# Antibody Fv substitutions against a WGR domain-containing protein

The target is a WGR domain-containing protein from Micromonosporaceae.

Target sequence: MGRVEHWFNRSYRAGRRDVYLLRTPTGWQVVGREGGSGGREVTYYFDDEAEARRMVQAMKDAVPAHLGNWALMPQPPGR

Starting Fv, numbered sequentially along each chain: VH: EVQLVESGGGLVQPGGSLRLSCAASGFDLRYYAMSWVRQAPGKGLEWVSLIFLGGSRTYYADSVKGRFTISRDNSKNTLYLQMNSLRAEDTAVYYCARNKLIFLGWVLSVWGQGTLVTVSS VL: DIQMTQSPSSLSASVGDRVTITCQASQDVSYYLNWYQQKPGKAPKLLIYDADNLETGVPSRFSGSGSGTDFTFTISSLQPEDIATYYCQQESNGIMTFGQGTKVEIK

Modelled complex:
């Protein structure tokens, strides 16, 4: 399972939102997290990349406007 | 404009079958989670079924598992509910609804007008 | 299975009154609790999502609060057009459960 993208809404503590796009051996995953490390998260599963990327965009669009200041985070080396 | 229109309701005998349709317009059904919710006469709302975006996962209330099947036809932009082994307690107005994503949760933000199913001998 | 219990099952109030409806979940649902309005003969309409957020176009006299298992829905000043049945609803992993509803009438 490899992380392809990580979006961070540049908010902290309870306002923090993260969206991850991951490639898996069998398809794709999109993970949403609230509140940073140890926060609540939900994982969505997709067979194809286009569907997964639509879900990434849907999650970014689903926050209130003041929490929607998304940035694409740098990927770790060697990914 | 986003719109949902149910059809296919009617009178059916216990043990019978019926297929409900929900025609969607103004959006591509394929990219949204969709639900069926029912309401027996004079009673409250009961969630029935969900088909997830992408179409690969479906969920059912315990009261309908094994008897009802949710599905969709992307070429017709139409959601279906196949109801088998119908019982009197399945009598209700059936609504289709589009789920709205609230980051980690889901709500039912767009509803159709409903279609009445009556199961009676 | 999460059960949602609303109180009261019905109420009658005058125009201008503050109306309060409570909803209890049988398990912790965090803040993932929503409120719907259903006017007679109509489909339900989403009013409040995630405990305390108003859906677009919903009048500010409607509000919600709570987290965990105990939630409150309030109409600050009841209007004639607010005659309806109100439902709480929780969602967990695609499975939704509605409360039994609270019927609100004008005296």
């Amino acid at each position: 399972m490899g992380r392809v993208e990580h979006w961070f809404n540049r908010s902290y503590r309870a306002g923090r939102r993260d969206v991850y796009l991951l490639r898996t051996p069998t398809g794709w995953q999109v993970v949403g997290r609230e509140g940073g490390s140890g926060g609540r998260e939900v994982t969505y599963y997709f067979d194809d990349e286009a569907e997964a990327r639509r879900m990434v965009q849907a999650m970014k669009d689903a926050v209130p406007a003041h929490l929607g200041n998304w940035a694409l985070m740098p990927q770790p080396p060697g990914r | 404009e986003v719109q949902l229109v149910e059809s296919g309701g009617g009178l059916v005998q216990p043990g019978g079958s019926l297929r409900l349709s929900c025609a969607a317009s103004g959006f591509d059904l394929r990219y949204y989670a969709m639900s069926w919710v029912r309401q027996a006469p004079g009673k409250g709302l009961e969630w029935v079924s969900l088909i997830f975006l992408g179409g690969s996962r479906t969920y059912y209330a315990d009261s309908v598992k094994g008897r009802f099947t949710i599905s969709r036809d992307n070429s017709k932009n139409t959601l279906y509910l196949q109801m088998n082994s119908l019982r009197a307690e399945d009598t209700a107005v059936y609504y289709c609804a589009r789920n709205k994503l609230i980051f980690l949760g889901w709500v039912l933000s767009v509803w159709g007008q409903g279609t009445l199913v009556t199961v009676s001998s | 299975d999460i059960q949602m219990t609303q109180s009261p099952s019905s109420l009658s109030a005058s125009v201008g009154d503050r109306v309060t409806i409570t909803c209890q979940a049988s398990q912790d649902v965090s803040y993932y609790l929503n409120w719907y309005q259903q006017k007679p003969g109509k489909a339900p309409k989403l009013l409040i999502y995630d405990a305390d957020n108003l859906e677009t176009g919903v009048p500010s006299r409607f509000s919600g609060s709570g987290s965990g298992t105990d939630f409150t829905f309030t109409i600050s000043s009841l209007q004639p057009e607010d005659i309806a049945t109100y439902y709480c609803q929780q969602e967990s992993n695609g499975i939704m459960t509605f409360g039994q509803g609270t019927k609100v009438e004008i005296k």

All structures and binding effects described here are computed predictions, not measurements.

## Heavy L53->A + heavy L104->P + light Y32->M

Heavy L53 (CDR-H2) rests on target F46 and M55, and heavy L104 (CDR-H3) covers target G32, E34, R40 and V42. Light Y32 (CDR-L1) hydrogen-bonds to target E34 and touches R40.

The mutant ranks far lower, so the starting design remains the incumbent. Alanine makes no steady contact, proline keeps only target G32 and V42, and methionine loses the hydrogen bond. Any of these losses could contribute.

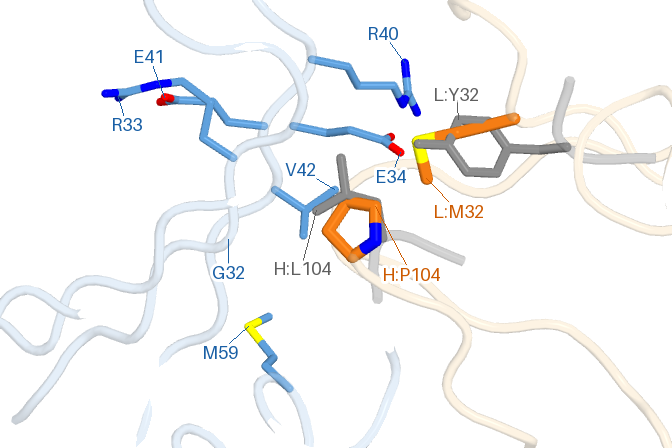
Heavy L104->P + light Y32->M near target E34, R40 and V42, with old side chains gray, new ones orange and target residues blue. These views use one predicted model apiece and draw its polar contacts as dashes; the text goes by what most predictions agree on, which may be fewer bonds.

## Heavy L53->M + light S30->G

Heavy L53 contacts target F46 and M55, while light S30 (CDR-L1) has no steady partner.

The pair is predicted to be harmless but brings no gain, and is not kept. Methionine holds target M55 without F46, and glycine grazes target R40. One hydrophobic side chain apparently stands in for another.

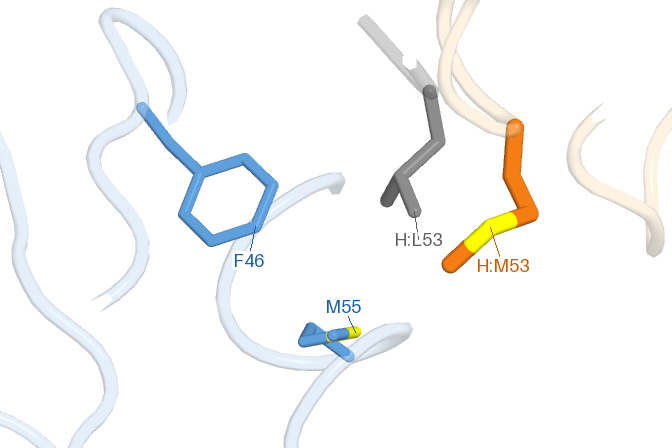
Heavy L53->M beside target F46 and M55.

## Heavy L53->M + heavy G105->S + heavy W106->F

Heavy L53 lies against target F46 and M55. In CDR-H3, heavy G105 has no steady contact, and heavy W106 spans target Y44 and M55.

The modelled interaction gets stronger, making this the incumbent. Methionine retains both of leucine's partners, serine brushes target Y44, and phenylalanine keeps Y44 alone. The smaller ring may fit better, but the contacts do not single out a cause.

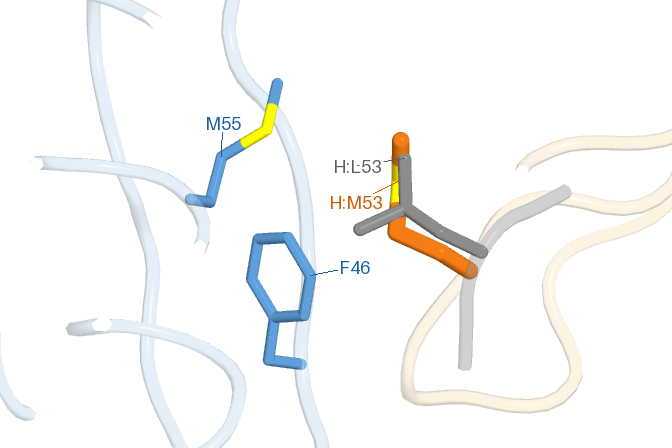
Heavy L53->M with target F46 and M55.

## Heavy Y31->S + light Y32->H

Heavy Y31 (CDR-H1) leans on target R54, and light Y32 touches and hydrogen-bonds to target E34.

This mutant is predicted to be harmful and is dropped. Serine loses target R54, while histidine bonds to target R40 instead of E34. The shorter side chains probably cannot reach the tyrosines' partners.

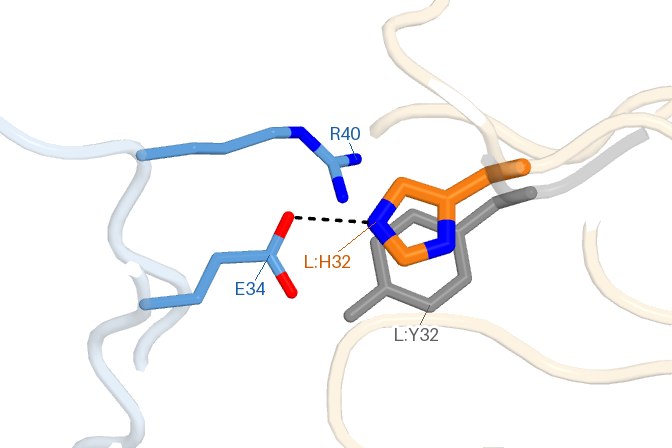
Light Y32->H near target E34 and R40.

## Heavy G55->I + heavy F103->V

Heavy G55 (CDR-H2) skims target D47 and E51. Heavy F103 (CDR-H3) sits in a pocket formed by target R17, V19, M59, V63 and W70.

The mutant ranks far below the incumbent. No reliable pose emerges, so its contacts cannot be read. Valine may underfill the pocket, or isoleucine may strain a turn suited to glycine.

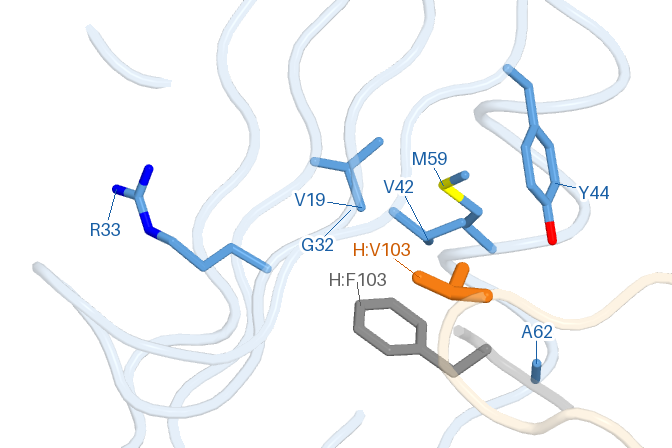
Heavy F103->V with target V19, Y44 and M59.

## Heavy Y31->W + heavy I102->V + light Y32->E

Heavy Y31 contacts target R54, heavy I102 (CDR-H3) grazes target A62, and light Y32 hydrogen-bonds to target E34.

The combination is predicted to be severely damaging, and the incumbent stays. Tryptophan and valine preserve the old contacts, but glutamate leaves target E34 for a salt bridge with R40. An acid near E34 plausibly costs more than that bridge returns.

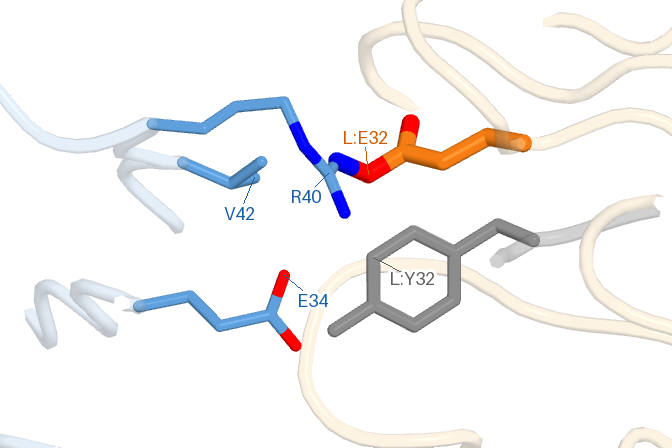
Light Y32->E near target E34, R40 and V42.

## Heavy R57->K + heavy F106->H

Heavy R57 (CDR-H2) lies against target Y45, and heavy F106 against its strand neighbour, target Y44.

The modelled interaction gets much weaker, so neither is kept. Lysine has no steady contact, and histidine only brushes target Y44. A more polar ring probably covers that tyrosine poorly, though its effect is not isolated.

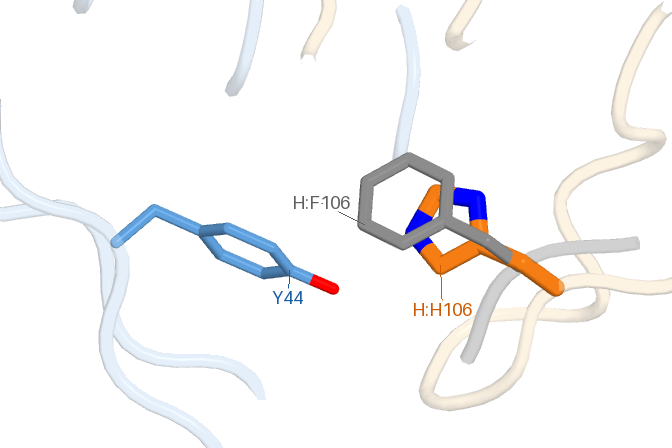
Heavy F106->H beside target Y44.

## Heavy R57->S + heavy K100->R

Heavy R57 rests on target Y45, whereas heavy K100 (CDR-H3) has no steady target partner.

Predicted to be advantageous, this mutant becomes the incumbent. Serine hydrogen-bonds to the backbone of target Y45 and touches F46. Nearby, heavy F52 gains target F46 and M55, and heavy S56 bonds to target E51. A small side chain may let CDR-H2 settle closer. Heavy R100 makes no steady contact but could act indirectly.

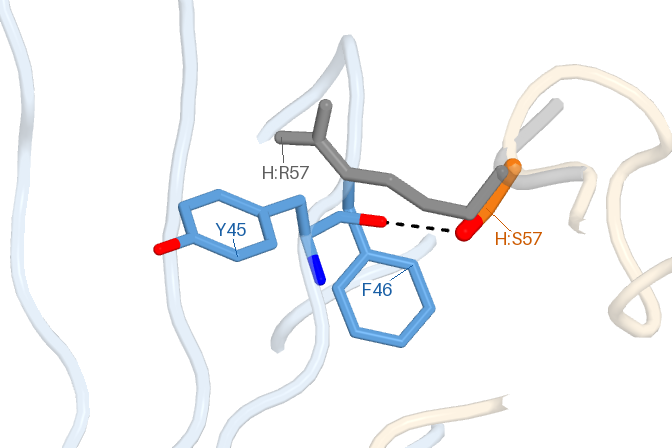
Heavy R57->S near target Y45 and F46, with the old binder laid onto the new pose.

## Heavy L104->W + heavy S105->L + light Y31->F

Heavy L104 covers target G32, E34, R40 and V42, and heavy S105 skims target Y44. Light Y31 (CDR-L1) hydrogen-bonds to target E34.

The mutant ranks much lower and is discarded. Tryptophan enters the pocket used by heavy F103, which loses target R17 and V19. Leucine meets target V42, and light F31, lacking a hydroxyl, loses target E34. The added bulk seems to push CDR-H3 out of register despite tryptophan's extensive contacts.

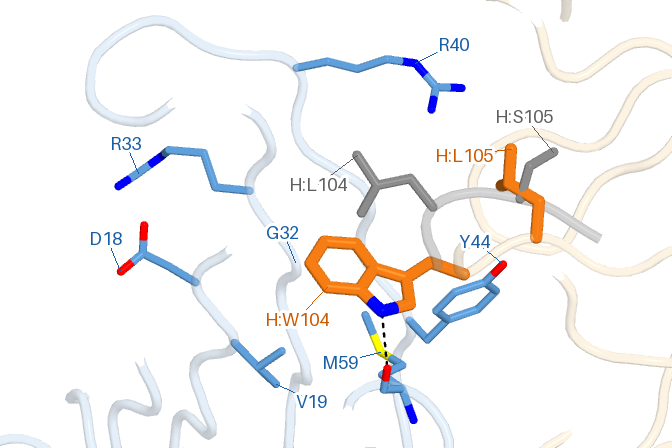
Heavy L104->W + heavy S105->L among target V19, R33, Y44 and M59.

## Heavy S105->G + light G94->A

Heavy S105 and light G94 (CDR-L3) both make only glancing contact with target Y44.

The pair is predicted to be very harmful, leaving the incumbent in place. The model finds no dependable pose. Since the starting design accommodates heavy G105, crowding or strain from light A94 is the likelier cause, though this is untested alone.

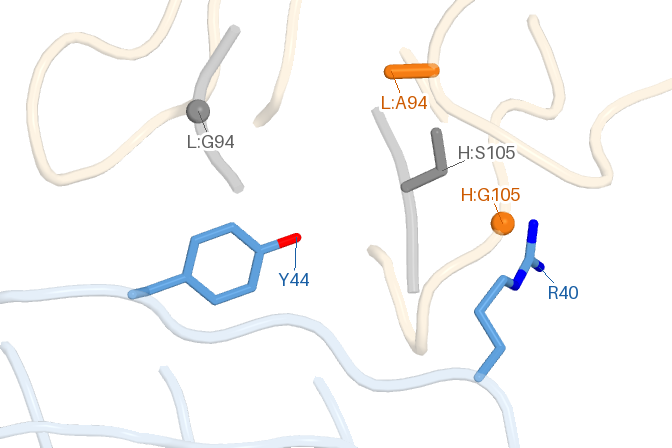
Heavy S105->G + light G94->A near target R40 and Y44.

## Heavy G55->N + heavy S57->T

Heavy G55 grazes target E51. Heavy S57 bonds to the backbone of target Y45 and touches F46.

A far weaker modelled interaction rules this mutant out. Threonine keeps serine's contacts, and both new residues hydrogen-bond to target E51, asparagine through its backbone. The contacts therefore do not explain the drop; the loop may need glycine's flexibility.

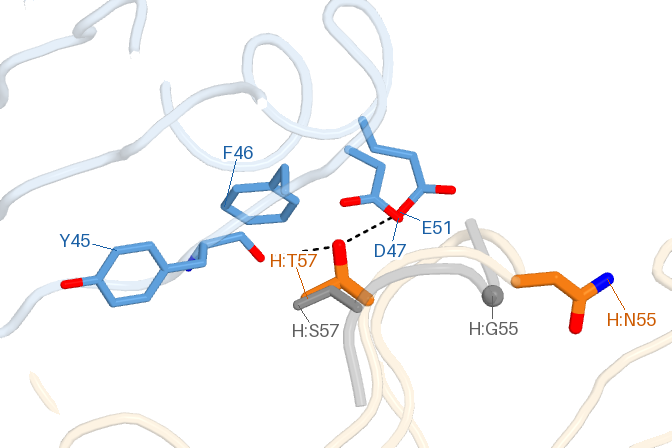
Heavy G55->N + heavy S57->T with target Y45, F46 and E51.

## Heavy I102->L + light S92->F

Heavy I102 just reaches target A62, and light S92 (CDR-L3) hydrogen-bonds to target R40.

These substitutions are predicted to be helpful together, and both join the incumbent. Leucine has no steady contact, while phenylalanine lies against target R40. An aromatic face may suit that arginine better than a small hydroxyl, although leucine could also help by shaping its loop.

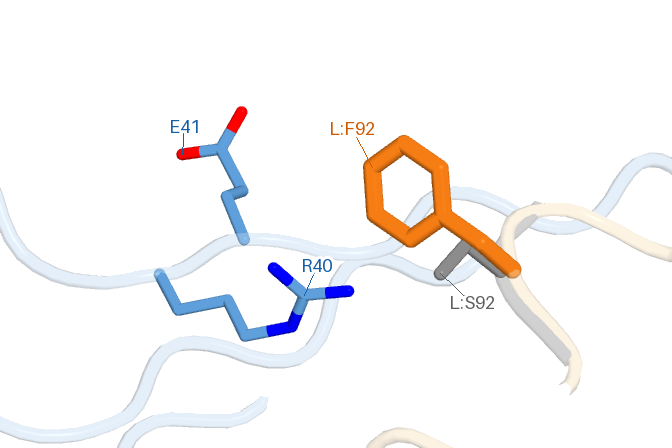
Light S92->F beside target R40 and E41.

## Heavy Y59->R + light S30->Y

Heavy Y59 (CDR-H2) bonds to the backbone of target Y45, and light S30 brushes target R40.

The mutant ranks lower and is not kept. Arginine preserves the bond, and the new tyrosine finds no steady partner. Heavy S57 loses its own bond to target Y45 and light Y32 loses target R40, suggesting that the cost falls on neighbours.

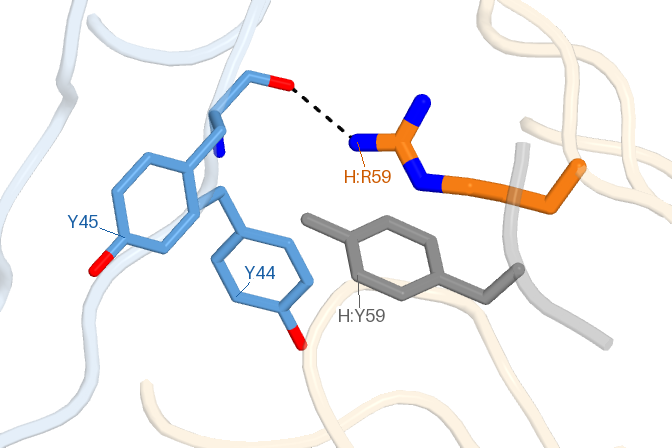
Heavy Y59->R near target Y44 and Y45.

## Heavy L101->Y + heavy F103->Y + heavy S105->V

Heavy L101 (CDR-H3) lies along the target helix at M55, A58, M59 and A62. Heavy F103 fills its pocket, and heavy S105 skims target Y44.

The set is predicted to be highly damaging, so the incumbent stands. Heavy Y101 loses target A58, and valine has no steady contact. Heavy Y103 bonds to the backbone of target D18 and R33 but gives up V19 and W70. Polar hydroxyls probably suit these largely hydrophobic sites poorly.

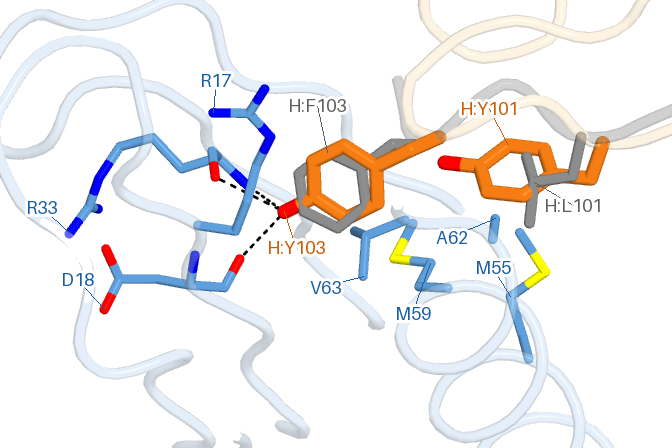
Heavy L101->Y + heavy F103->Y among target D18, R33, M55 and M59.

## Light Y31->K + light N93->S

Light Y31 touches and hydrogen-bonds to target E34. Light N93 (CDR-L3) bonds to the backbone of target T43.

The modelled interaction weakens sharply, and both are dropped. Lysine forms a salt bridge with target E34 but approaches the like charge of target R17. Serine only grazes target V42, T43 and Y44. Repulsion and the missing backbone bond may both matter.

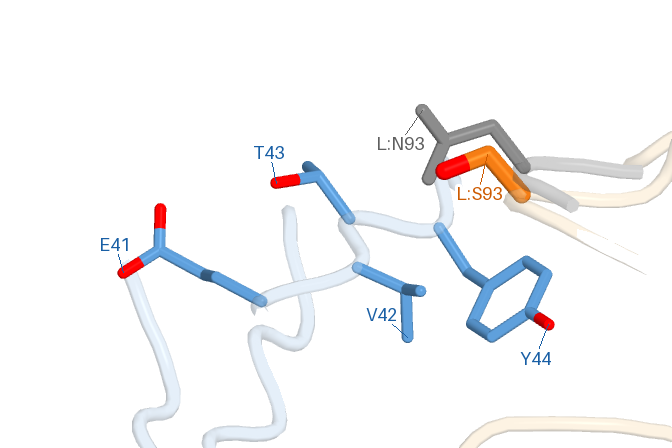
Light N93->S beside target V42, T43 and Y44.

## Heavy S56->D + light N93->Q

Heavy S56 (CDR-H2) touches target D47 and hydrogen-bonds to E51, while light N93 bonds to the backbone of target T43.

This mutant ranks far lower and is set aside. Aspartate loses steady contact, probably repelled by the target's acids. Glutamine merely brushes target T43 and Y45; as with serine, the backbone bond disappears, suggesting that it depends on asparagine's length.

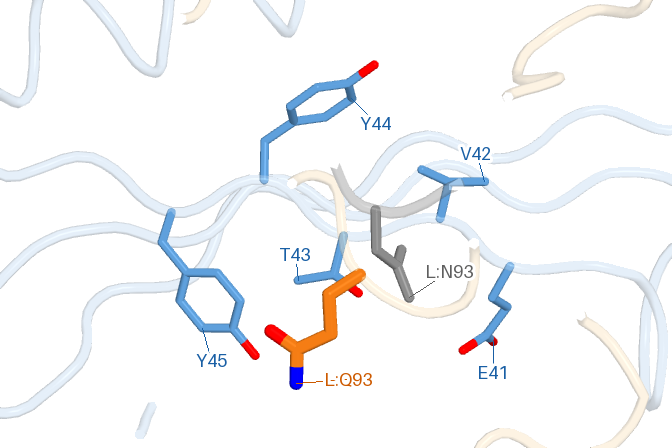
Light N93->Q near target T43 and Y45.

## Heavy L53->M + R57->S + K100->R + I102->L + G105->S + W106->F, with light S92->F

The last incumbent is the best design overall. It ranks far higher than the start, and its interface is predicted with confidence.

Final Fv: VH: EVQLVESGGGLVQPGGSLRLSCAASGFDLRYYAMSWVRQAPGKGLEWVSLIFMGGSSTYYADSVKGRFTISRDNSKNTLYLQMNSLRAEDTAVYYCARNRLLFLSFVLSVWGQGTLVTVSS VL: DIQMTQSPSSLSASVGDRVTITCQASQDVSYYLNWYQQKPGKAPKLLIYDADNLETGVPSRFSGSGSGTDFTFTISSLQPEDIATYYCQQEFNGIMTFGQGTKVEIK

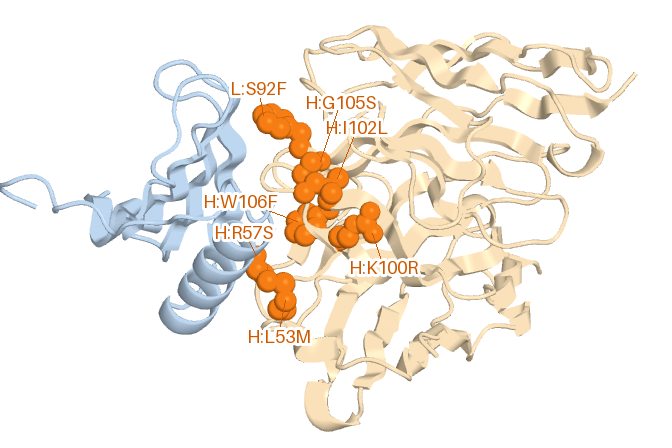
The whole final complex, with the target pale blue, the binder pale orange and side chains that differ from the start as orange spheres.

The predictions favor a hydrophobic CDR-H3: heavy L101 on the target helix, heavy F103 in the pocket by target V19 and W70, heavy L104 across the strands, and heavy F106 on target Y44. In CDR-H2, they favor hydrophobic heavy F52 and M53 against target M55, with small hydroxyl side chains at heavy 56 and 57 bonding to target E51 and the Y45 backbone, which heavy Y59 also holds.

On the light chain, they favor tyrosines at 31 and 32 for target E34, an aromatic ring at 92 for target R40, and asparagine at 93 for the target T43 backbone.

Mutants rank lower when they replace heavy G55 or light G94, change the size or polarity of heavy F103 or L104, or bring like charges near target R17, E34 or E51. Because the substitutions come in groups, each preference is an inference. Added hydrogen bonds and salt bridges often accompany weaker predicted binding, so the predictions favor preserving the existing fit when adding them.